The target is the ribosomal silencing factor RsfS from the Bacteroidota/Chlorobiota group.

Target sequence: MTNINQPAKQQFEHAFSGDSPDSKQIVELVTEALASKKGKDITVLDVSELTTLTDYFVVCHGTSDVQIKALADAVEEDLREKSGERVWKKEGLQGRAWVILDFVNIVVHIMSKEKREYYGIERMWNDAKVTHIAEEETE

Starting minibinder sequence: RPPAIFEFALQLARQVGGEAFEIVKRRVEEYEPYLDDDEFDELEDELAERVLDLVGELIRAARQ

The two are predicted to dock like this:
């Protein structure tokens, strides 16, 4: 797995006169937040070579409307507290079967299992680099 | 930046093929003027459901 965008990252440093979290570091915080609220099948799609809309999608599902809200709240709170990243736009369907947290370079989809399976977001990005996050088992 | 749910719907419609992208695009364009103000978050969710319902019907028709 070869990363050839190293020079652009180094030049990026000058524009921010201070430390900026890498998108991969932010994705890790997102997945940790989702895992902390028992998000199911947490999956990262690297679409940075496929589209200009964002660099990463992070997808998981919850088993209830309450859990979907808890997952979304955890991501928003944890990123703000741990990285200073603030959500650009939160899109939540009133039934809370599908919440989207748009951080511009990272878009988080938290859905019911039904909507996730029906719309097939992972199949839509079949060419993405996929990382599946291991689920925590109840000890 | 356009709502992520509408961009998702457009991308999904593109994969359906045929006229699906243009059908969904027209529907999204009808809704976008009403989505400029965050005070309409409940309206945005309702319109997104309608766009996703449209995409779902197109998916089902294409997979028969």
């Amino acid at each position: 797995m070869t990363n050839i965008n190293q020079p652009a990252k180094q030049q990026f440093e000058h524009a921010f006169s201070g430390d900026s979290p890498d998108s991969k570091q932010i994705v890790e915080l997102v997945t940790e937040a989702l895992a902390s609220k028992k998000g199911k099948d947490i999956t990262v799609l690297d679409v940075s070579e496929l589209t200009t809309l964002t660099d990463y999608f992070v997808v998981c599902h919850g088993t209830s409307d309450v859990q979907i809200k808890a997952l979304a709240d955890a991501v928003e709170e944890d990123l703000r507290e741990k990285s200073g990243e603030r959500v650009w736009k939160k899109e939540g369907l009133q039934g809370r079967a599908w919440v989207i947290l748009d951080f511009v370079n990272i878009v988080v989809h938290i859905m019911s299992k039904e909507k996730r399976e029906y719309y097939g977001i992972e199949r839509m990005w079949n060419d993405a680099k996929v990382t599946h996050i291991a689920e925590e088992e109840t000890e | 930046r356009p709502p992520a749910i509408f961009e998702f719907a457009l991308q999904l419609a593109r994969q359906v093929g045929g006229e699906a992208f243009e059908i969904v695009k027209r529907r999204v364009e009808e809704y976008e003027p009403y989505l400029d103000d965050d005070e309409f978050d409940e309206l945005e969710d309702e319109l997104a459901e309608r766009v996703l319902d449209l995409v779902g019907e197109l998916i089902r028709a294409a997979r028969q």

All structures and outcomes here are computed predictions that await experimental testing.

## Trial 1

The binder receives p.Arg1Leu, p.Pro3Ala and p.Glu49Thr. Its N-terminal Arg1 forms a salt bridge with target Asp102, lies against Trp88 and hydrogen-bonds to the backbone of Leu53 and Val104. Binder Pro3 and Glu49 only graze target Glu91 and Leu93, respectively.

The variant greatly underperforms the starting design, the initial reference, in silico, and has no reliable binding pose. Leucine cannot reproduce the polar bonds of arginine, a plausible cause, although the replacements are not tested separately.

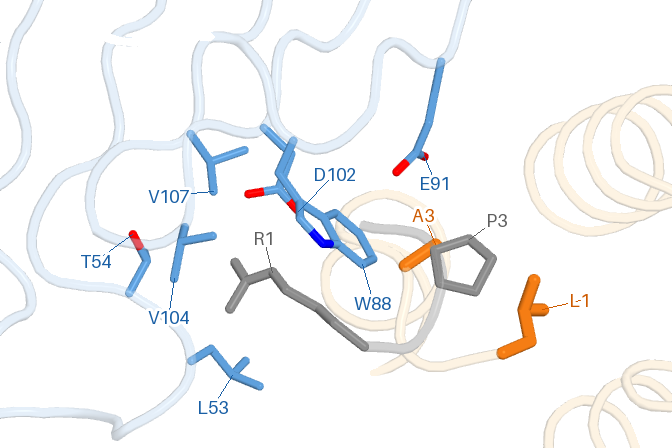
Overlay of p.Arg1Leu and p.Pro3Ala on the reference pose, with old side chains gray, new ones orange and target residues, including Trp88, Glu91 and Asp102, blue. In every panel, a dashed line is a polar contact in that particular model; some don't hold up in repeat predictions, and the text doesn't count them.

## Trial 2

This trial combines p.Ile5Tyr, p.Glu42Asp and p.Arg63Leu. Binder Ile5, in helix 1, rests on target Trp98 and Ile100 and bonds to Glu91 through its backbone. In helix 3, Glu42 has no stable contact, and Arg63 lies near the similarly charged target Arg123.

The calculation strongly disfavors the combination and yields no dependable complex. The tyrosine hydroxyl may be poorly accommodated against a nonpolar patch, outweighing any relief of charge repulsion.

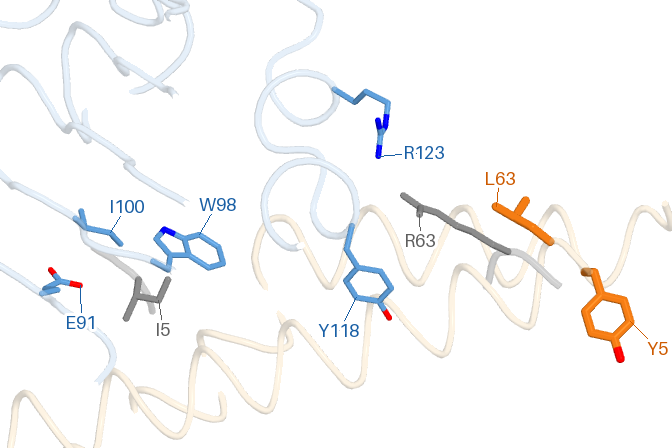
Overlay of p.Arg63Leu and p.Ile5Tyr on the reference pose, near target Trp98, Ile100 and Arg123.

## Trial 3

The replacements are p.Ile5Phe, p.Gln15Trp and p.Arg63Trp. Binder Ile5 contacts target Trp98 and Ile100, while Arg63 neighbors target Arg123. Gln15, in helix 1, touches target Met124 and hydrogen-bonds to its backbone.

By the model, this variant is far less likely to bind, and its placement is uncertain. The aromatic rings may crowd the interface, but none can be blamed individually.

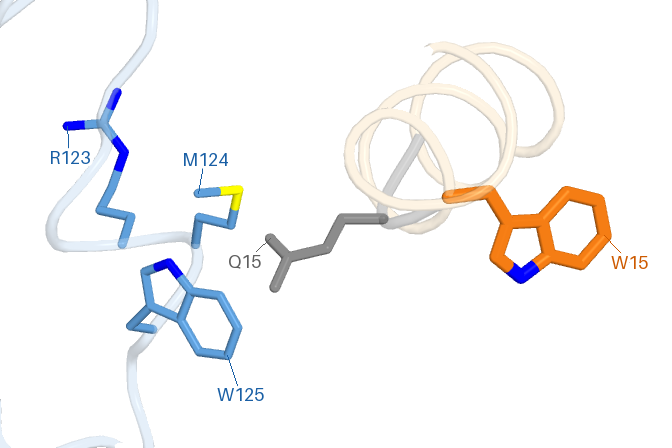
Overlay of p.Gln15Trp on the reference pose, beside target Arg123, Met124 and Trp125.

## Trial 4

Here p.Ile5Val accompanies p.Asp53Tyr and p.Arg60Val. Binder Ile5 covers target Trp98 and Ile100. In helix 3, Asp53 makes no lasting contact, and Arg60 hydrogen-bonds to target Tyr118.

A much weaker binder is expected, with no well-defined pose. The shorter Val5 may leave the nonpolar patch underfilled, and Val60 cannot form a side-chain hydrogen bond.

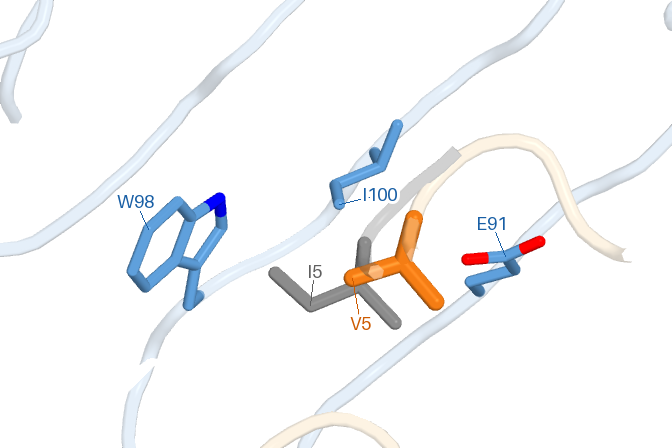
The p.Ile5Val site with target Glu91, Trp98 and Ile100.

## Trial 5

The variant carries p.Arg1Ser, p.Ala4His and p.Glu49Met. Binder Arg1 pairs with target Asp102, the backbone of Ala4 in helix 1 bonds to target Glu91, and Glu49 brushes target Leu93.

It underperforms by a wide margin in silico, and its contacts cannot be assigned. Serine is short and uncharged, so loss of the Arg1 network probably contributes.

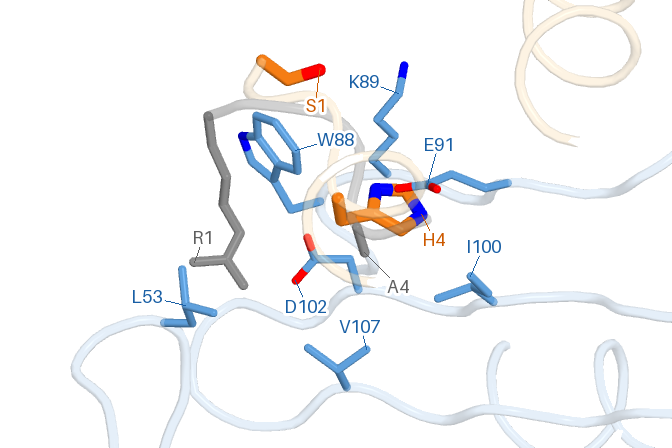
Overlay of p.Arg1Ser and p.Ala4His on the reference pose, near target Glu91, Ile100 and Asp102.

## Trial 6

This trial introduces p.Leu12Phe, p.Glu44Tyr and p.Gly56Phe. Leu12, in binder helix 1, sits against target Tyr119 and Met124. In helix 3, Glu44 forms a salt bridge with target Lys89, and the Gly56 backbone bonds to target Tyr118.

The set is heavily disfavored by the calculation, which finds no convincing pose. Besides the loss of the salt bridge, a ring in place of glycine may prevent helix 3 from approaching closely.

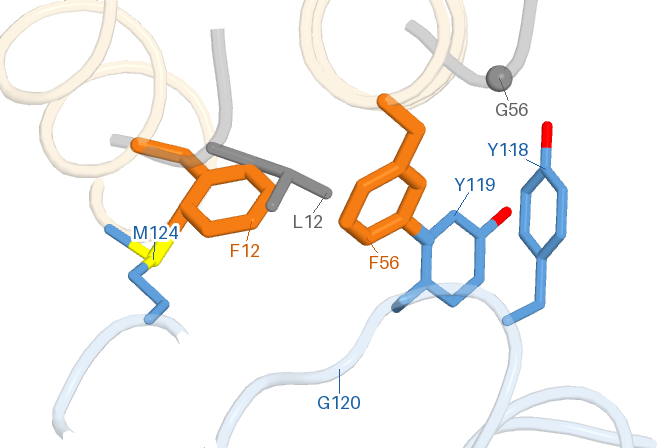
The p.Gly56Phe and p.Leu12Phe sites with target Tyr118, Tyr119 and Met124.

## Trial 7

The replacements are p.Arg1Asn, p.Glu44Thr and p.Ile59Leu. Binder Arg1 and Glu44 pair with target Asp102 and Lys89, respectively, while Ile59 in helix 3 scarcely reaches target Tyr119.

Binding becomes much less likely, by the model, and no trustworthy arrangement emerges. Removing both salt bridges is a reasonable explanation.

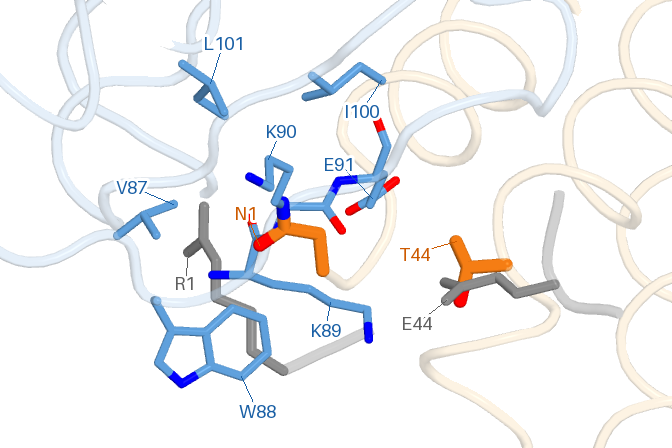
Overlay of p.Arg1Asn and p.Glu44Thr on the reference pose, near target Trp88, Lys89 and Glu91.

## Trial 8

Binder helix 1 receives p.Phe8Thr and p.Arg14Gln. Phe8 lies among target Trp98, Tyr119, Ile121 and Met124, whereas Arg14 has no persistent partner.

The variant outperforms the reference in silico and replaces it. Thr8 retains only the contact with target Trp98, binder Leu12 now reaches target Ile121, and Gln15 loses its bond to the target Met124 backbone. A smaller residue may let the helix settle differently, although the contacts do not clearly explain the gain, and removing the Arg14 charge could also matter.

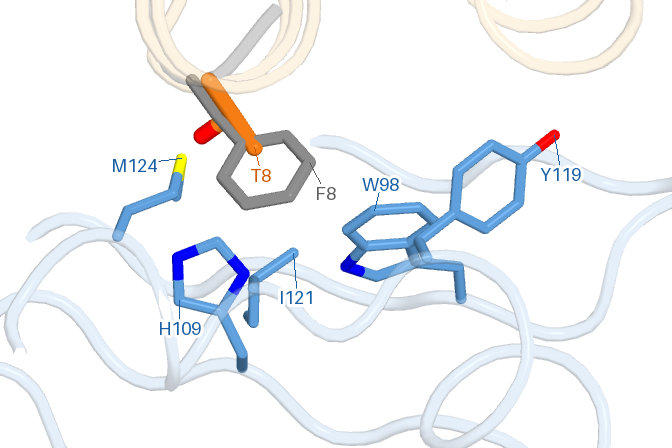
The p.Phe8Thr site with target Trp98, Tyr119, Ile121 and Met124.

## Trial 9

This trial combines p.Ala4Met, p.Gln11Met and p.Glu57Arg. In binder helix 1, Ala4 touches target Ile100 and bonds to Glu91, while Gln11 meets target Met124 and Trp125. Glu57, in helix 3, has no stable contact.

The result is expected to be a stronger binder and becomes the reference. Met4 keeps the backbone bond and spans target Leu53, Ile100 and Val107. Met11 adds target Leu53 to the existing contacts, and Arg57 remains unengaged. The flexible methionines probably cover this hydrophobic surface more fully, though their separate contributions are unknown.

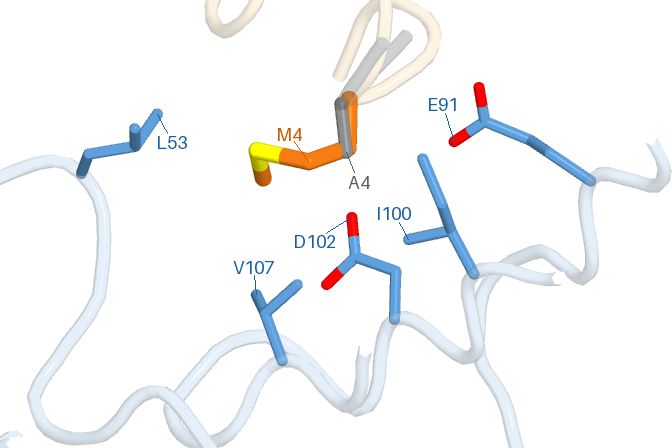
The p.Ala4Met site with target Leu53, Ile100 and Val107.

## Trial 10

The variant carries p.Arg1Lys and p.Gln15Val. Binder Arg1 still links target Asp102 with the Leu53 and Val104 backbone. Gln15 touches target Met124 and now bonds to the target Arg123 backbone.

The calculation sharply disfavors the pair, leaving the pose unresolved. Lysine keeps the charge but lacks the flat guanidinium group that can donate hydrogen bonds in several directions. Charge alone may therefore be insufficient, although Val15 could share responsibility.

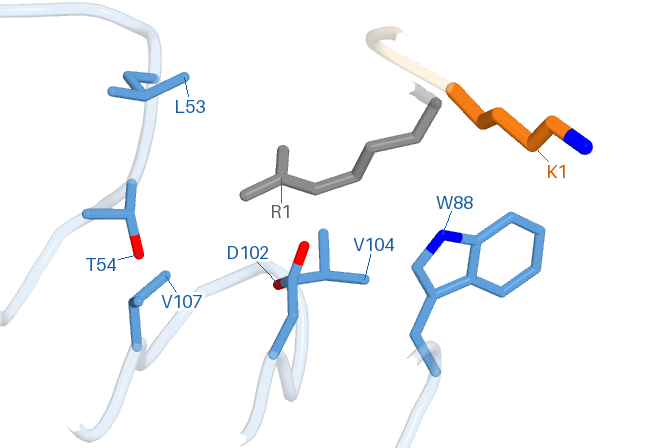
Overlay of p.Arg1Lys on the reference pose, near target Leu53, Asp102 and Val104.

## Trial 11

Here p.Glu7Ser accompanies p.Arg63Phe. Glu7, in binder helix 1, leans on target Leu53. Binder Arg63 now hydrogen-bonds to the target Tyr118 backbone while remaining near Arg123.

This design is far less likely to bind, by the model, and cannot be placed reliably. The Arg63 hydrogen bond may be worth more than the repulsion costs, or serine may cover Leu53 poorly.

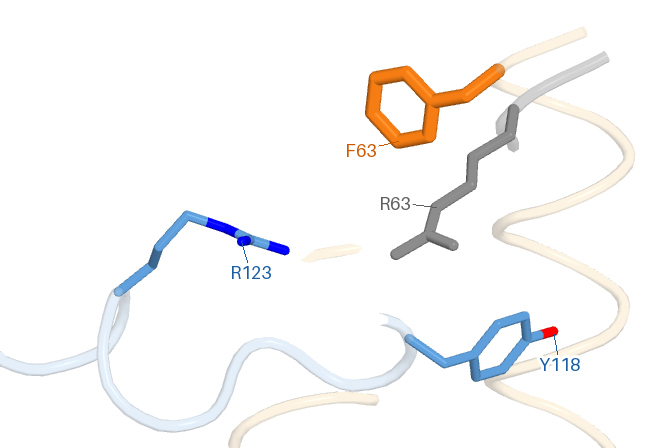
Overlay of p.Arg63Phe on the reference pose, beside target Tyr118 and Arg123.

## Trial 12

The replacements are p.Arg1Trp, p.Leu12Phe and p.Gly56Glu. Binder Arg1 pairs with target Asp102, Leu12 contacts target Tyr119, Ile121 and Met124, and the Gly56 backbone bonds to target Tyr118.

In silico, the variant underperforms severely, with no credible pose. Tryptophan cannot supply the salt bridge, and added bulk at positions 12 and 56 may obstruct packing, as suspected in trial 6.

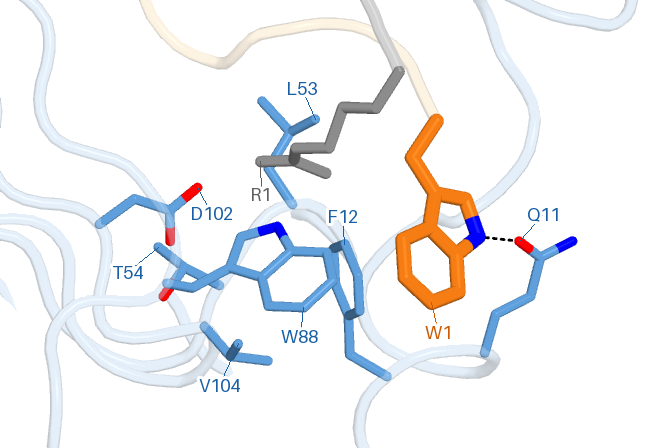
The p.Arg1Trp site with target Leu53, Trp88, Asp102 and Val104.

## Trial 13

This trial introduces p.Ile5Phe, p.Phe40Ser and p.Ile59Met. Binder Ile5 rests on target Leu93, Trp98 and Ile100, and Ile59 on target Tyr118 and Tyr119. Phe40, in a binder loop, makes no regular contact.

The calculation favors the variant, which becomes the reference. Phe5 keeps the earlier contacts and extends over target Glu91 and Gly92, Met59 touches only target Tyr119, and Ser40 stays unengaged. Binder Asp45 gains a hydrogen bond to the target Gly92 backbone, and the Leu52 backbone gains one to target Tyr119. Binder Pro3 leaves target Lys89, while Gln15 and Glu49 each lose a hydrogen bond, to target Arg123 and Gln94, respectively.

The broad nonpolar ring may fill its site better. Its presence here suggests that the tryptophans, or the different background, account for trial 3.

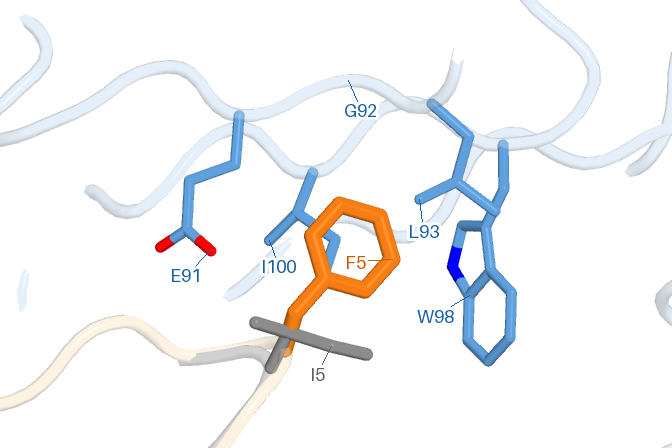
The p.Ile5Phe site with target Glu91, Gly92, Leu93, Trp98 and Ile100.

## Trial 14

The variant carries p.Phe5Leu, p.Leu12Tyr and p.Asp45Lys. Binder Phe5 covers the patch around target Trp98, Leu12 meets target Tyr119, Ile121 and Met124, and Asp45 bonds to the target Gly92 backbone.

It is expected to be a far weaker binder, and its contacts are indeterminate. Reduced coverage at position 5, crowding at 12 and loss of a hydrogen-bond acceptor at 45 are all possible causes.

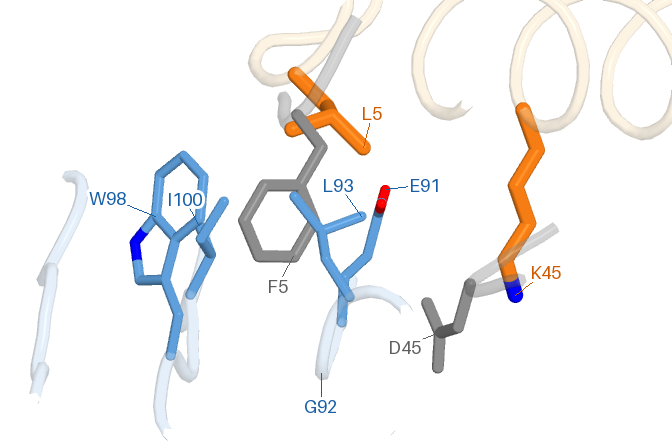
The p.Phe5Leu and p.Asp45Lys sites with target Gly92, Leu93 and Trp98.

## Trial 15

This trial combines p.Phe6Leu, p.Tyr31Ala and p.Arg60Asp. Binder Phe6 in helix 1 and Tyr31 in helix 2 have no sustained target contact, and Arg60 now only skims target Tyr118.

The variant underperforms the reference in silico. Asp60 touches and hydrogen-bonds to target Tyr118, but binder Leu52 loses contact with target Leu93. Leu6 and Ala31 remain outside the interface, so the smaller side chains may act by loosening the binder's own fold.

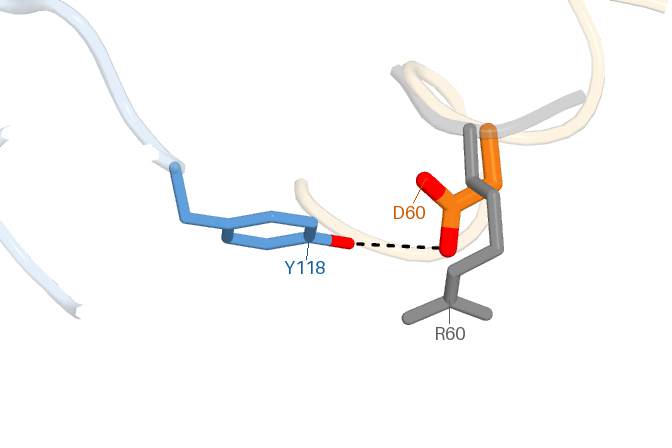
The p.Arg60Asp site with target Tyr118.

## Trial 16

Here p.Arg60Asp is combined with p.Glu7Val and p.Gln15Ala. Binder Arg60 and Glu7 lightly touch target Tyr118 and Leu53, respectively, and Gln15 rests on target Met124.

By the model, the variant is about as likely to bind as the reference, which is retained. Asp60 again bonds to target Tyr118 and Val7 settles on target Leu53, but Ala15 loses its contact and binder Glu44 approaches the like-charged target Glu91. These gains and losses may cancel. The result also suggests that Asp60 is not the main liability in trial 15.

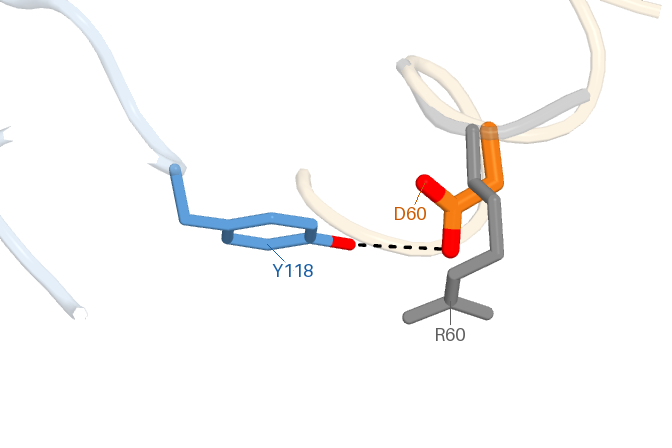
Target Tyr118 beside the p.Arg60Asp replacement.

## Overall best design

The trial 13 design is the best overall and is expected to be a much stronger binder than the start, with a confidently modelled interface. It carries p.Ala4Met, p.Ile5Phe, p.Phe8Thr, p.Gln11Met, p.Arg14Gln, p.Phe40Ser, p.Glu57Arg and p.Ile59Met.

Final sequence: RPPMFFETALMLAQQVGGEAFEIVKRRVEEYEPYLDDDESDELEDELAERVLDLVGRLMRAARQ

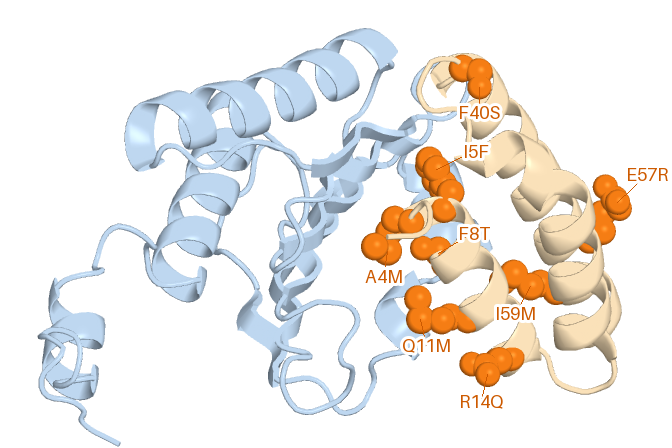
The final complex, with the target pale blue, the binder pale orange and side chains that differ from the start as orange spheres.

## What the predictions favor

Because replacements always occur in groups, preferences at single positions are inferred. The predictions favor a largely nonpolar face on binder helix 1: methionines at 4 and 11 around target Leu53, phenylalanine at 5 over target Leu93, Trp98 and Ile100, a small threonine at 8, and leucine at 12 against target Tyr119, Ile121 and Met124. In helix 3, Leu52 and Met59 add packing on target Tyr119.

Polar contacts border this face. The favored designs keep Arg1 for target Asp102 and the nearby backbone, Glu44 for target Lys89, Asp45 for target Gly92, and Gly56 and Arg63 for target Tyr118.

The calculations argue against replacing binder Arg1, even with lysine, removing the charge at 44 or 63, placing aromatic residues at 12, or enlarging Gly56. More tentatively, they discourage trimming binder Phe6 and Tyr31, which may support the fold behind the interface.